# Designing a minibinder for a phosphopantetheine-binding protein

The target is a phosphopantetheine-binding protein from Actinomycetes.

Target sequence: MSTQQQSALSKEEISQRVAAIWTDVLGPGSDRPGATFFDLNGQSIAAVQVAAAVEEQLGLTLDIGDLFEDPDLETLTHVVLALSGGSAD

Starting binder: SPREERLRKMISFLIDYAEELAERNGVKADEEIRRLRRRLENAANPEEFREALEMVEDFLERRGLPESEAYRRIRFRLERQILEIIEELERQ

The predicted pose of the binder on its target:
């Protein structure tokens, strides 16, 4: 994307991609409600993998410190959505 | 303080990251990792946190562990964020 992501990514699309990244890194069943990063045995490289995939797939810079706060998927999705449009204030 | 607690977590993350990279690549670095952790545990002021960060950075560079460009970019960004917090503490 030359200036920003080309408008086609809806909040639904971003949420679906975040869920896929999360599941790819943390394994099947990791998207169950309330399962947090550390509950799923997320470690430092897993955090880097999530951040790298978010940058590669969505063009967004995820602060890896947000993963240290032990989010579940829903929380991480809200963080990434805020990055995409600044609308989650 | 909340900023100091966050700083310890962020540097500890880098040490854990370095340990995991070493483990994945079959590199035995237990003594070096223990030294890094002790340096962080003993840090009590911004200059000592800066020294702890520099020791982790030096370990990662000297060991030359395989690190993708994406991983390195994210690590450098974290290192810059750590430095920003240290600088904020120095200005208070």
């Amino acid at each position: 994307m030359s200036t920003q992501q080309q408008s086609a990514l809806s909040k639904e699309e971003i949420s679906q991609r975040v869920a896929a990244i999360w599941t790819d890194v943390l394994g099947p069943g990791s998207d169950r409600p309330g399962a947090t990063f550390f509950d799923l045995n997320g470690q430092s490289i897993a955090a880097v993998q999530v951040a790298a995939a978010v940058e590669e797939q969505l063009g967004l810079t995820l602060d890896i410190g947000d993963l240290f706060e032990d989010p579940d998927l829903e929380t991480l999705t809200h963080v990434v959505l805020a990055l995409s449009g600044g609308s989650a204030d | 303080s909340p900023r100091e607690e966050r700083l310890r977590k962020m540097i500890s993350f880098l040490i854990d990251y370095a340990e995991e990279l070493a483990e994945r690549n079959g590199v035995k670095a237990d003594e070096e990792i223990r030294r890094l952790r002790r340096r962080l545990e003993n840090a009590a002021n911004p200059e000592e946190f800066r020294e702890a960060l520099e020791m982790v950075e030096d370990f990662l560079e000297r060991r030359g562990l395989p690190e993708s460009e994406a991983y390195r970019r994210i690590r450098f960004r974290l290192e810059r964020q750590i430095l920003e917090i240290i600088e904020e503490l120095e200005r208070q």

All structures and binding outcomes here are computed, and none has been checked by experiment.

## The binder's first helix at target Ser44 and Ile45

What does the swap Y17L do to the starting binder?

Prediction: Binding is expected to weaken. Binder Tyr17, on helix 1, rests against target Ser44, Ile45 and Val48. Leucine is hydrophobic but may be too small to cover this patch as a ring does. The candidate cannot be placed reliably on the target, so its contacts are unknown. The starting binder remains the working design.

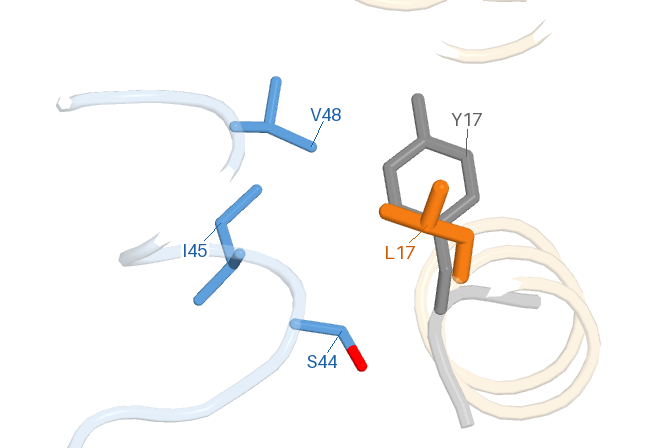
Y17L beside target Ser44, Ile45 and Val48, with the old side chain in gray, the new one in orange and target residues in blue. Here and below, any dashes link polar atoms that lie close in one sampled model; only those that persist from model to model count as bonds in the text.

How does F13I + E20M + R73K fare?

Prediction: The calculation disfavors it. On binder helix 1, Ile13 retains Phe13's contact with target Ser44 and Phe68 but loses Ala47, Ile64 and a backbone hydrogen bond to Ser44. Met20 touches target Ile45 without Glu20's hydrogen bonds to the Ser44 and Ile45 backbone. On helix 4, Lys73 preserves the salt bridge to target Glu55.

The binder also shifts, gaining contacts at target Ser44, Ala52 and Glu55, while its Arg6 leaves target Asp63 and its Leu21 and Arg24 leave target Ile45. No single swap can be blamed, and none is kept.

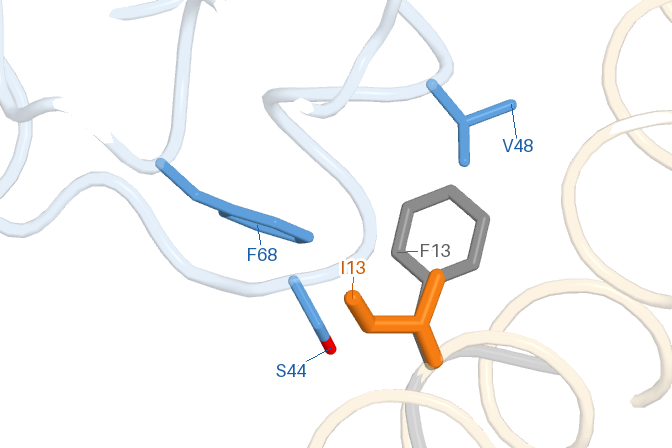
F13I near target Ser44, Val48 and Phe68, with the old binder superimposed on the new pose.

What about a small polar side chain, with Y17N?

Prediction: Predicted affinity falls sharply, and binder Tyr17 stays. Again there is no trustworthy model of the complex. Asparagine offers neither tyrosine's ring nor leucine's hydrophobicity, which may explain its poorer showing opposite target Ile45 and Val48.

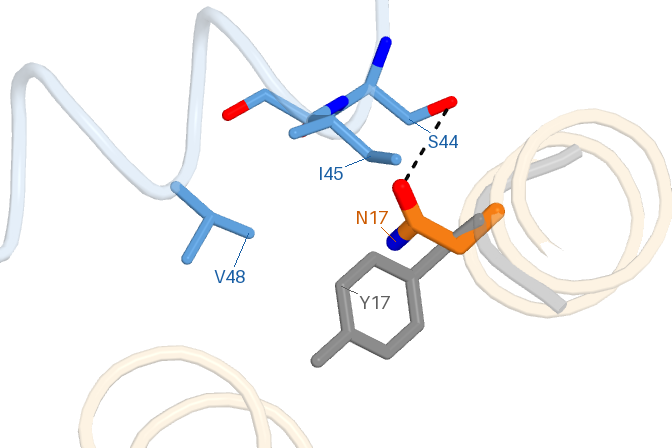
Y17N with target Ser44, Ile45 and Val48.

## The binder's fourth helix near target Val48 and Ala52

What follows from D16N + Y71D?

Prediction: Predicted binding is stronger, and this candidate becomes the working design. Binder residue 16, on helix 1, only grazes target Ser44 in either form. On helix 4, Asp71 keeps Tyr71's contact with target Val48 but gives up its packing and hydrogen bond with Gln49.

Binder Ala70 now meets target Glu56, while binder Arg6 loses target Asp63, and binder Met10 and Leu78 lose target Phe68. These changes, mostly losses, do not explain the gain.

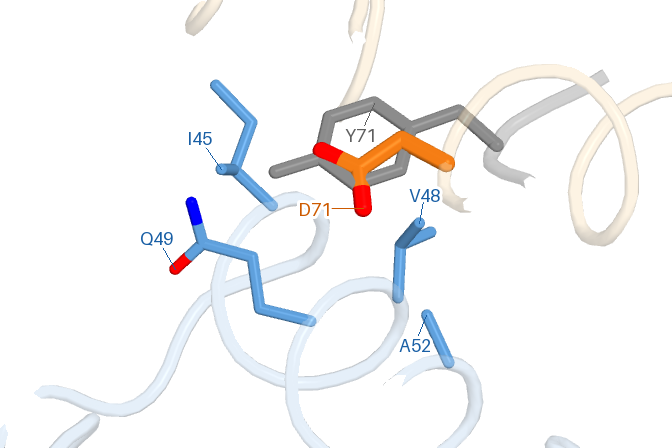
Y71D among target Ile45, Val48, Gln49 and Ala52.

Does removing a methyl group with A70G matter?

Prediction: The swap is predicted to boost binding and is carried forward. Binder Ala70, on helix 4, lies against target Glu56, whereas Gly70 merely brushes Ala52. Glycine may relieve crowding or let the backbone settle, though no firm new contact confirms this.

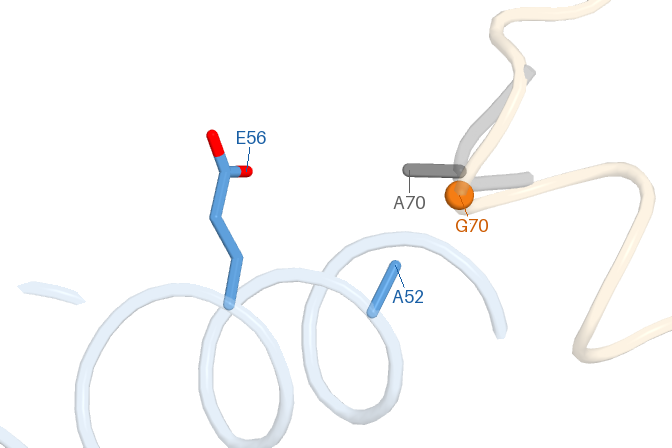
A70G next to target Ala52 and Glu56.

What happens with R6E + E47R + E61R + D71Y?

Prediction: Predicted binding is weaker, so the working design stands. Binder Tyr71 reaches beyond target Val48 to Ile45 and Gln49, and both it and binder Arg24 hydrogen-bond to Gln49. The charge reversals, at binder position 6 on helix 1 and positions 47 and 61 on helix 3, have no lasting target contact before or after. They could still affect the fold or long-range electrostatics, so tyrosine alone cannot be blamed.

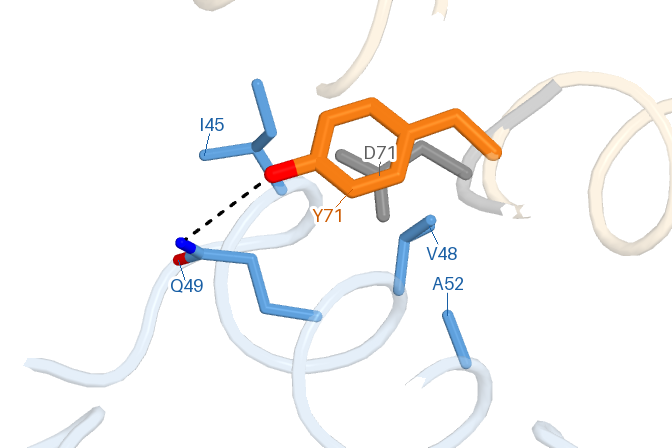
D71Y facing target Ile45, Val48, Gln49 and Ala52.

## The hydrophobic surface from target Val48 to Phe68

How does the calculation treat F13Y + F76L + L78F?

Prediction: It favors the candidate, and all three swaps enter the working design. On binder helix 4, Leu78 hardly reaches target Ile64, but Phe78 lies against both Ile64 and Phe68. Binder Ile74 also gains contact with target Ile64.

Binder Tyr13 keeps target Phe68 and the backbone hydrogen bond to Ser44, while shedding Phe13's packing against Ser44, Ala47, Val48 and Ile64. Binder position 76 makes no stable contact either way. Better filling of the hydrophobic patch by Phe78 is plausible, but its contribution is not isolated.

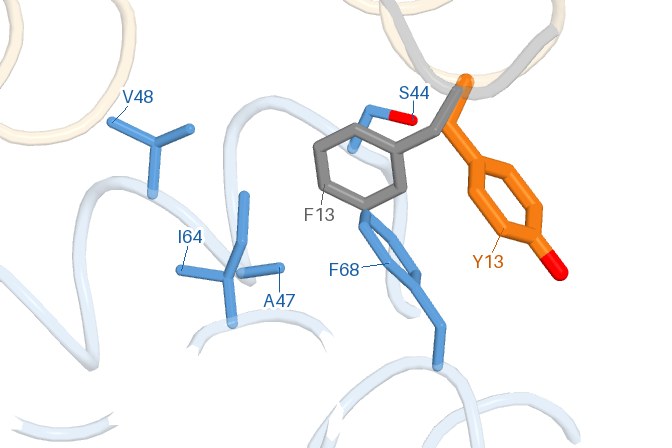
F13Y with target Ser44, Ala47, Val48, Ile64 and Phe68.

Where does E5R + R6E + R24L + I74V lead?

Prediction: Predicted affinity rises, making this the working design. On binder helix 4, the shorter Val74 still covers target Val48, Ala51 and Ala52 but no longer reaches Ile64, and binder Gln81 gains a hydrogen bond to target Asp63.

On helix 1, Leu24 only skims target Ile45, which Arg24 leaned on, and binder Leu21 loosens there too. Binder positions 5 and 6 remain without a consistent target partner. Valine may help helix 4 sit better, but the credit belongs to the group.

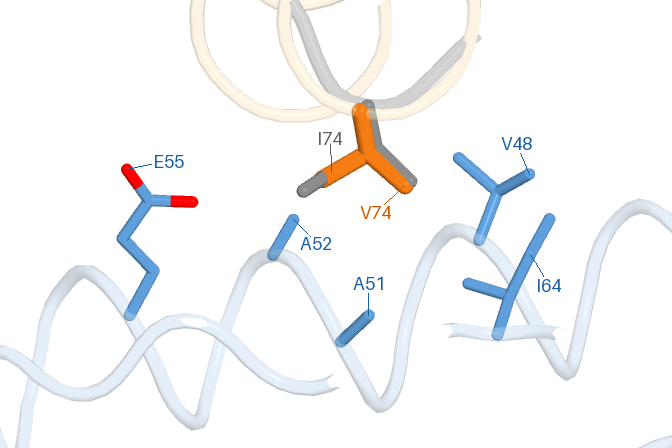
I74V beside target Val48, Ala51, Ala52, Glu55 and Ile64.

What if the rings on helix 1 change, with Y13A + Y17W?

Prediction: The pair is predicted to diminish binding greatly and is set aside. Binder Ala13 retains contact with target Phe68 and the backbone hydrogen bond to Ser44. Binder Trp17 meets target Ser44, Ile45 and Val48, as tyrosine does, while binder Gln81 loses its bond to target Asp63. The same partners need not mean the same fit: alanine may leave a gap, or tryptophan may be too bulky.

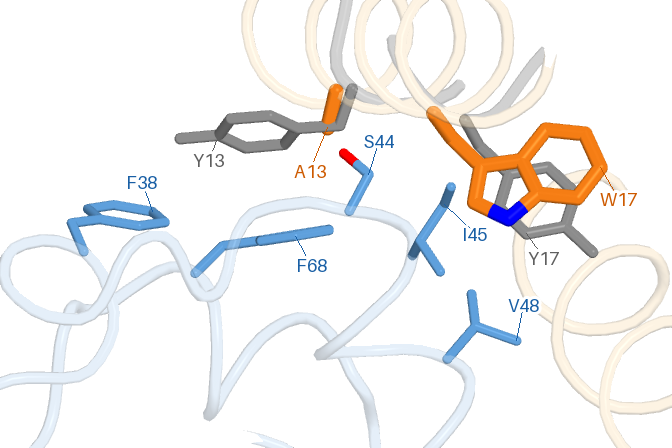
Y17W and Y13A with target Phe38, Ser44, Ile45, Val48 and Phe68.

## The rim near target Ser44 and Asp63

What does N16D do on its own?

Prediction: Predicted binding is essentially unchanged, and the working design keeps Asn16. Either side chain makes only glancing contact with target Ser44. Binder Leu21 gains target Ile45, while binder Phe78 loses target Phe68. This tolerance suggests that Y71D drove the earlier gain from D16N + Y71D, although the surrounding sequence now differs.

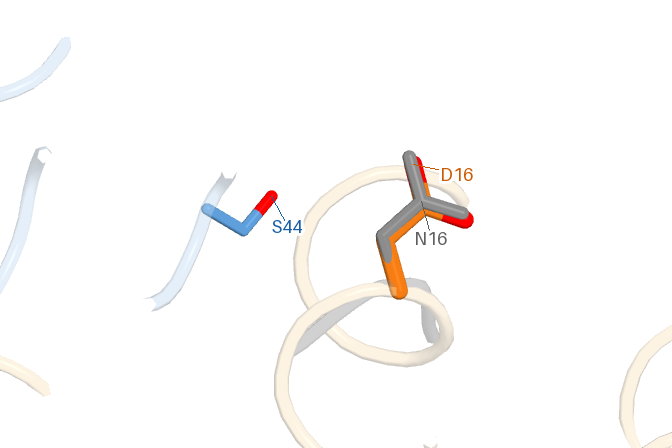
N16D beside target Ser44.

How does N16D + L21W + D71E + Q81F compare?

Prediction: Predicted affinity falls, and the swaps are dropped. On binder helix 4, Phe81 cannot make Gln81's hydrogen bond to target Asp63 and finds no stable replacement, while Glu71 touches target Val48 as aspartate does. Binder positions 16 and 21 stay marginal at target Ser44 and Ile45, respectively. The missing polar partner for Asp63 is a possible cause, though untested alone.

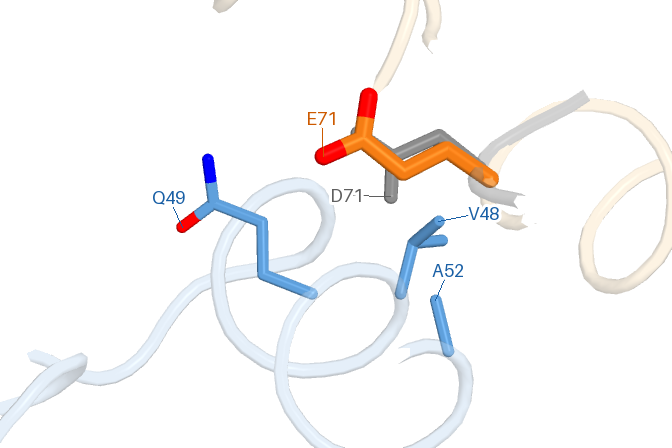
D71E near target Val48, Gln49 and Ala52.

What is the effect of Y13M + N16H?

Prediction: The calculation strongly disfavors the pair, leaving the working design as it is. Binder Met13 keeps target Phe68 and the backbone bond to Ser44, and adds Phe38. Binder His16, like asparagine, scarcely meets target Ser44, and binder Arg73 gains a salt bridge to target Glu55. The contacts do not account for the loss, though a flexible chain may substitute poorly for tyrosine's rigid ring.

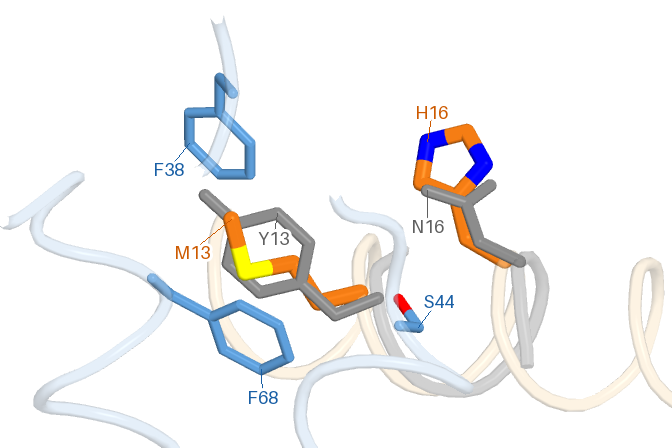
Y13M and N16H with target Phe38, Ser44 and Phe68.

## The binder's fourth helix at target Glu55 and Ile64

What comes of D71M + R77K + F78V?

Prediction: Predicted binding is much weaker, and nothing is carried forward. Binder Arg77 forms a salt bridge with target Glu55 and rests on Thr61, whereas Lys77 hardly reaches either despite its matching charge. Binder Val78 keeps target Ile64 but loses Phe68, and binder Gln81 loses target Asp63.

Binder Met71 spreads from target Val48 to Ile45 and Gln49, and binder Leu21 also picks up target Ile45. The shorter reach at binder positions 77 and 78 may outweigh these additions.

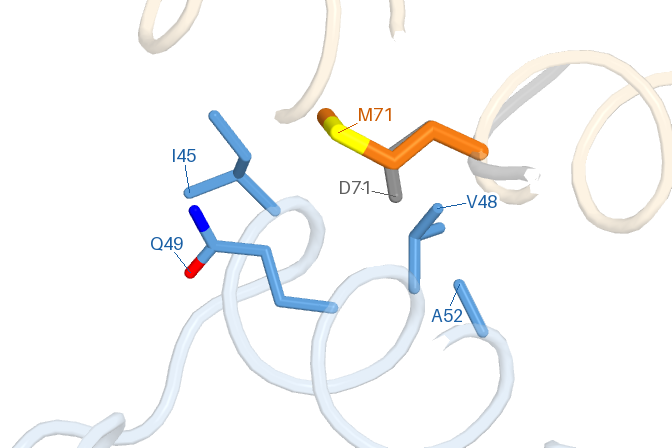
D71M among target Ile45, Val48, Gln49 and Ala52.

How does the binder respond to Y13F + D71E + R77Y + F78L?

Prediction: Predicted affinity falls steeply, so the working design holds. Binder Tyr77 lacks arginine's positive charge and loses target Glu55 and Thr61, while binder Leu78 loses target Ile64 and Phe68. Binder Glu71 stays on target Val48, and binder Phe13 regains packing against target Ser44, Ala47, Val48 and Ile64. Broader contact from helix 1 apparently cannot offset the losses on helix 4.

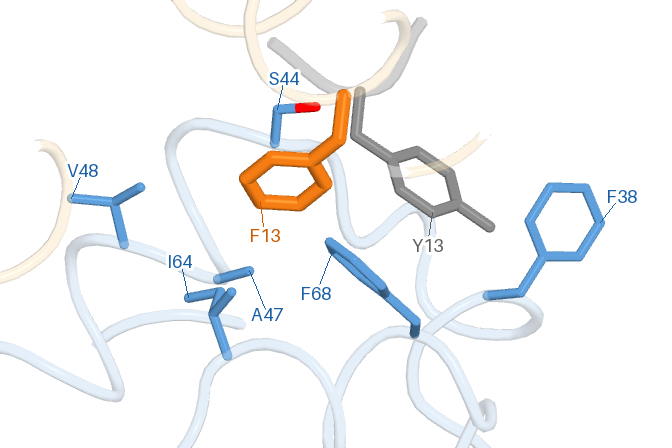
Y13F with target Phe38, Ser44, Ala47, Val48, Ile64 and Phe68.

## The binder's first helix between target Gln43 and Phe68

What does Y13D + L21A + D71E bring?

Prediction: The candidate is predicted to diminish binding and is not adopted. Binder Asp13 maintains the backbone bond to target Ser44 and contact with Phe68. Binder Ala21 remains at the fringe of target Ile45, binder Glu71 still meets target Val48, and binder Gln81 loses target Asp63. A charge beside the target's Phe68 ring may be costly, but the other swaps could contribute.

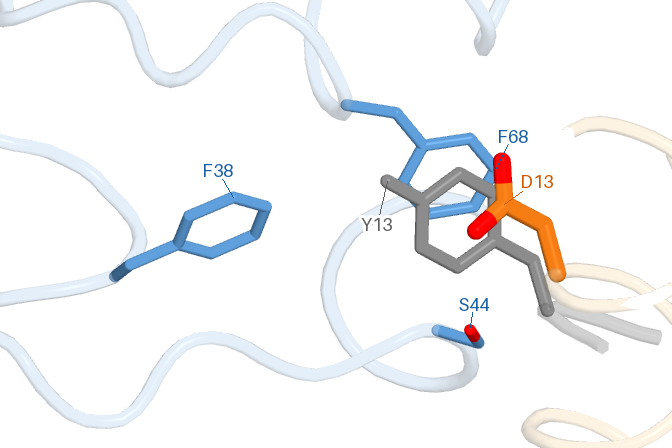
Y13D near target Phe38, Ser44 and Phe68.

What about Y13F + E20Q?

Prediction: Modelled binding is weaker, and neither swap is kept. Binder Phe13 adds packing against target Ser44, Ala47 and Ile64. Binder Gln20 reproduces Glu20's contacts with target Gln43, Ser44 and Ile45, including hydrogen bonds to the Ser44 and Ile45 backbone. The contacts leave the result unexplained: glutamate's charge may suit those backbone groups better, or tyrosine's hydroxyl may matter.

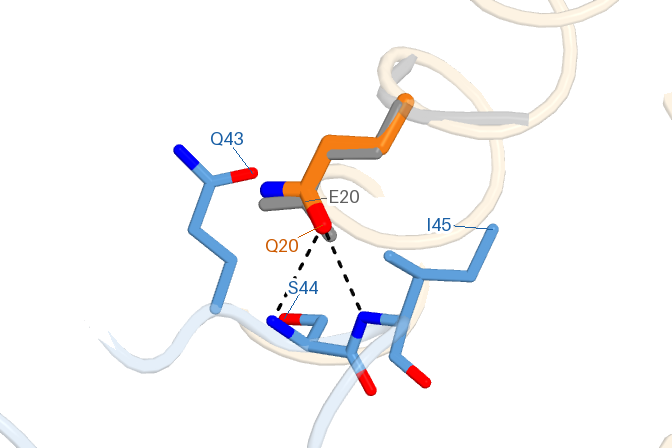
E20Q beside target Gln43, Ser44 and Ile45.

## The whole interface

The best design carries E5R + R6E + F13Y + D16N + R24L + A70G + Y71D + I74V + F76L + L78F. Its predicted binding is far stronger than the starting binder's, and its interface is modelled with confidence.

Final binder: SPRERELRKMISYLINYAEELAELNGVKADEEIRRLRRRLENAANPEEFREALEMVEDFLERRGLPESEGDRRVRLRFERQILEIIEELERQ

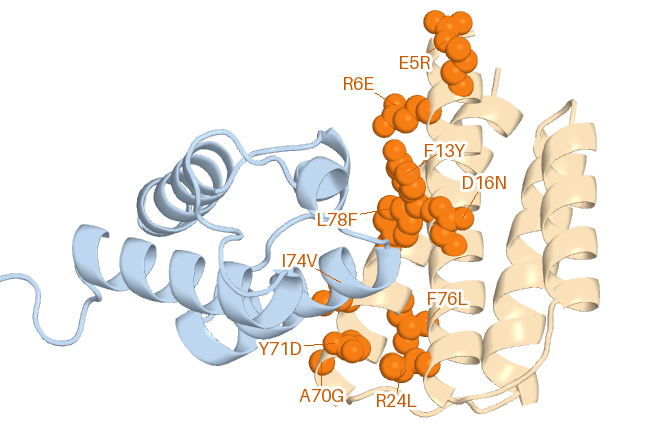
The final complex, with the target in pale blue, the binder in pale orange and side chains that differ from the start as orange spheres.

On binder helix 1, the predictions favor Tyr13 against target Phe68, the ring of Tyr17 over target Ser44, Ile45 and Val48, and Glu20 hydrogen-bonding to the target backbone at Ser44 and Ile45. Of these, only Tyr17 is supported by single swaps.

On helix 4, they favor tiny Gly70, short Asp71 beside target Val48, and compact, hydrophobic Val74 over target Val48, Ala51 and Ala52. Further along, they favor long, positive Arg77 for target Glu55, aromatic Phe78 for target Ile64 and Phe68, and polar Gln81 for target Asp63. Apart from Gly70, these preferences are inferred from combined swaps. Binder position 16 accepts asparagine or aspartate.

The predictions argue against leucine or asparagine at binder position 17, and against combinations that replace Tyr13 or Glu20, enlarge Asp71, shrink Phe78, or give up the polar contacts of Arg77 and Gln81. Added contacts alone are a poor guide, since several candidates gain them while predicted affinity falls.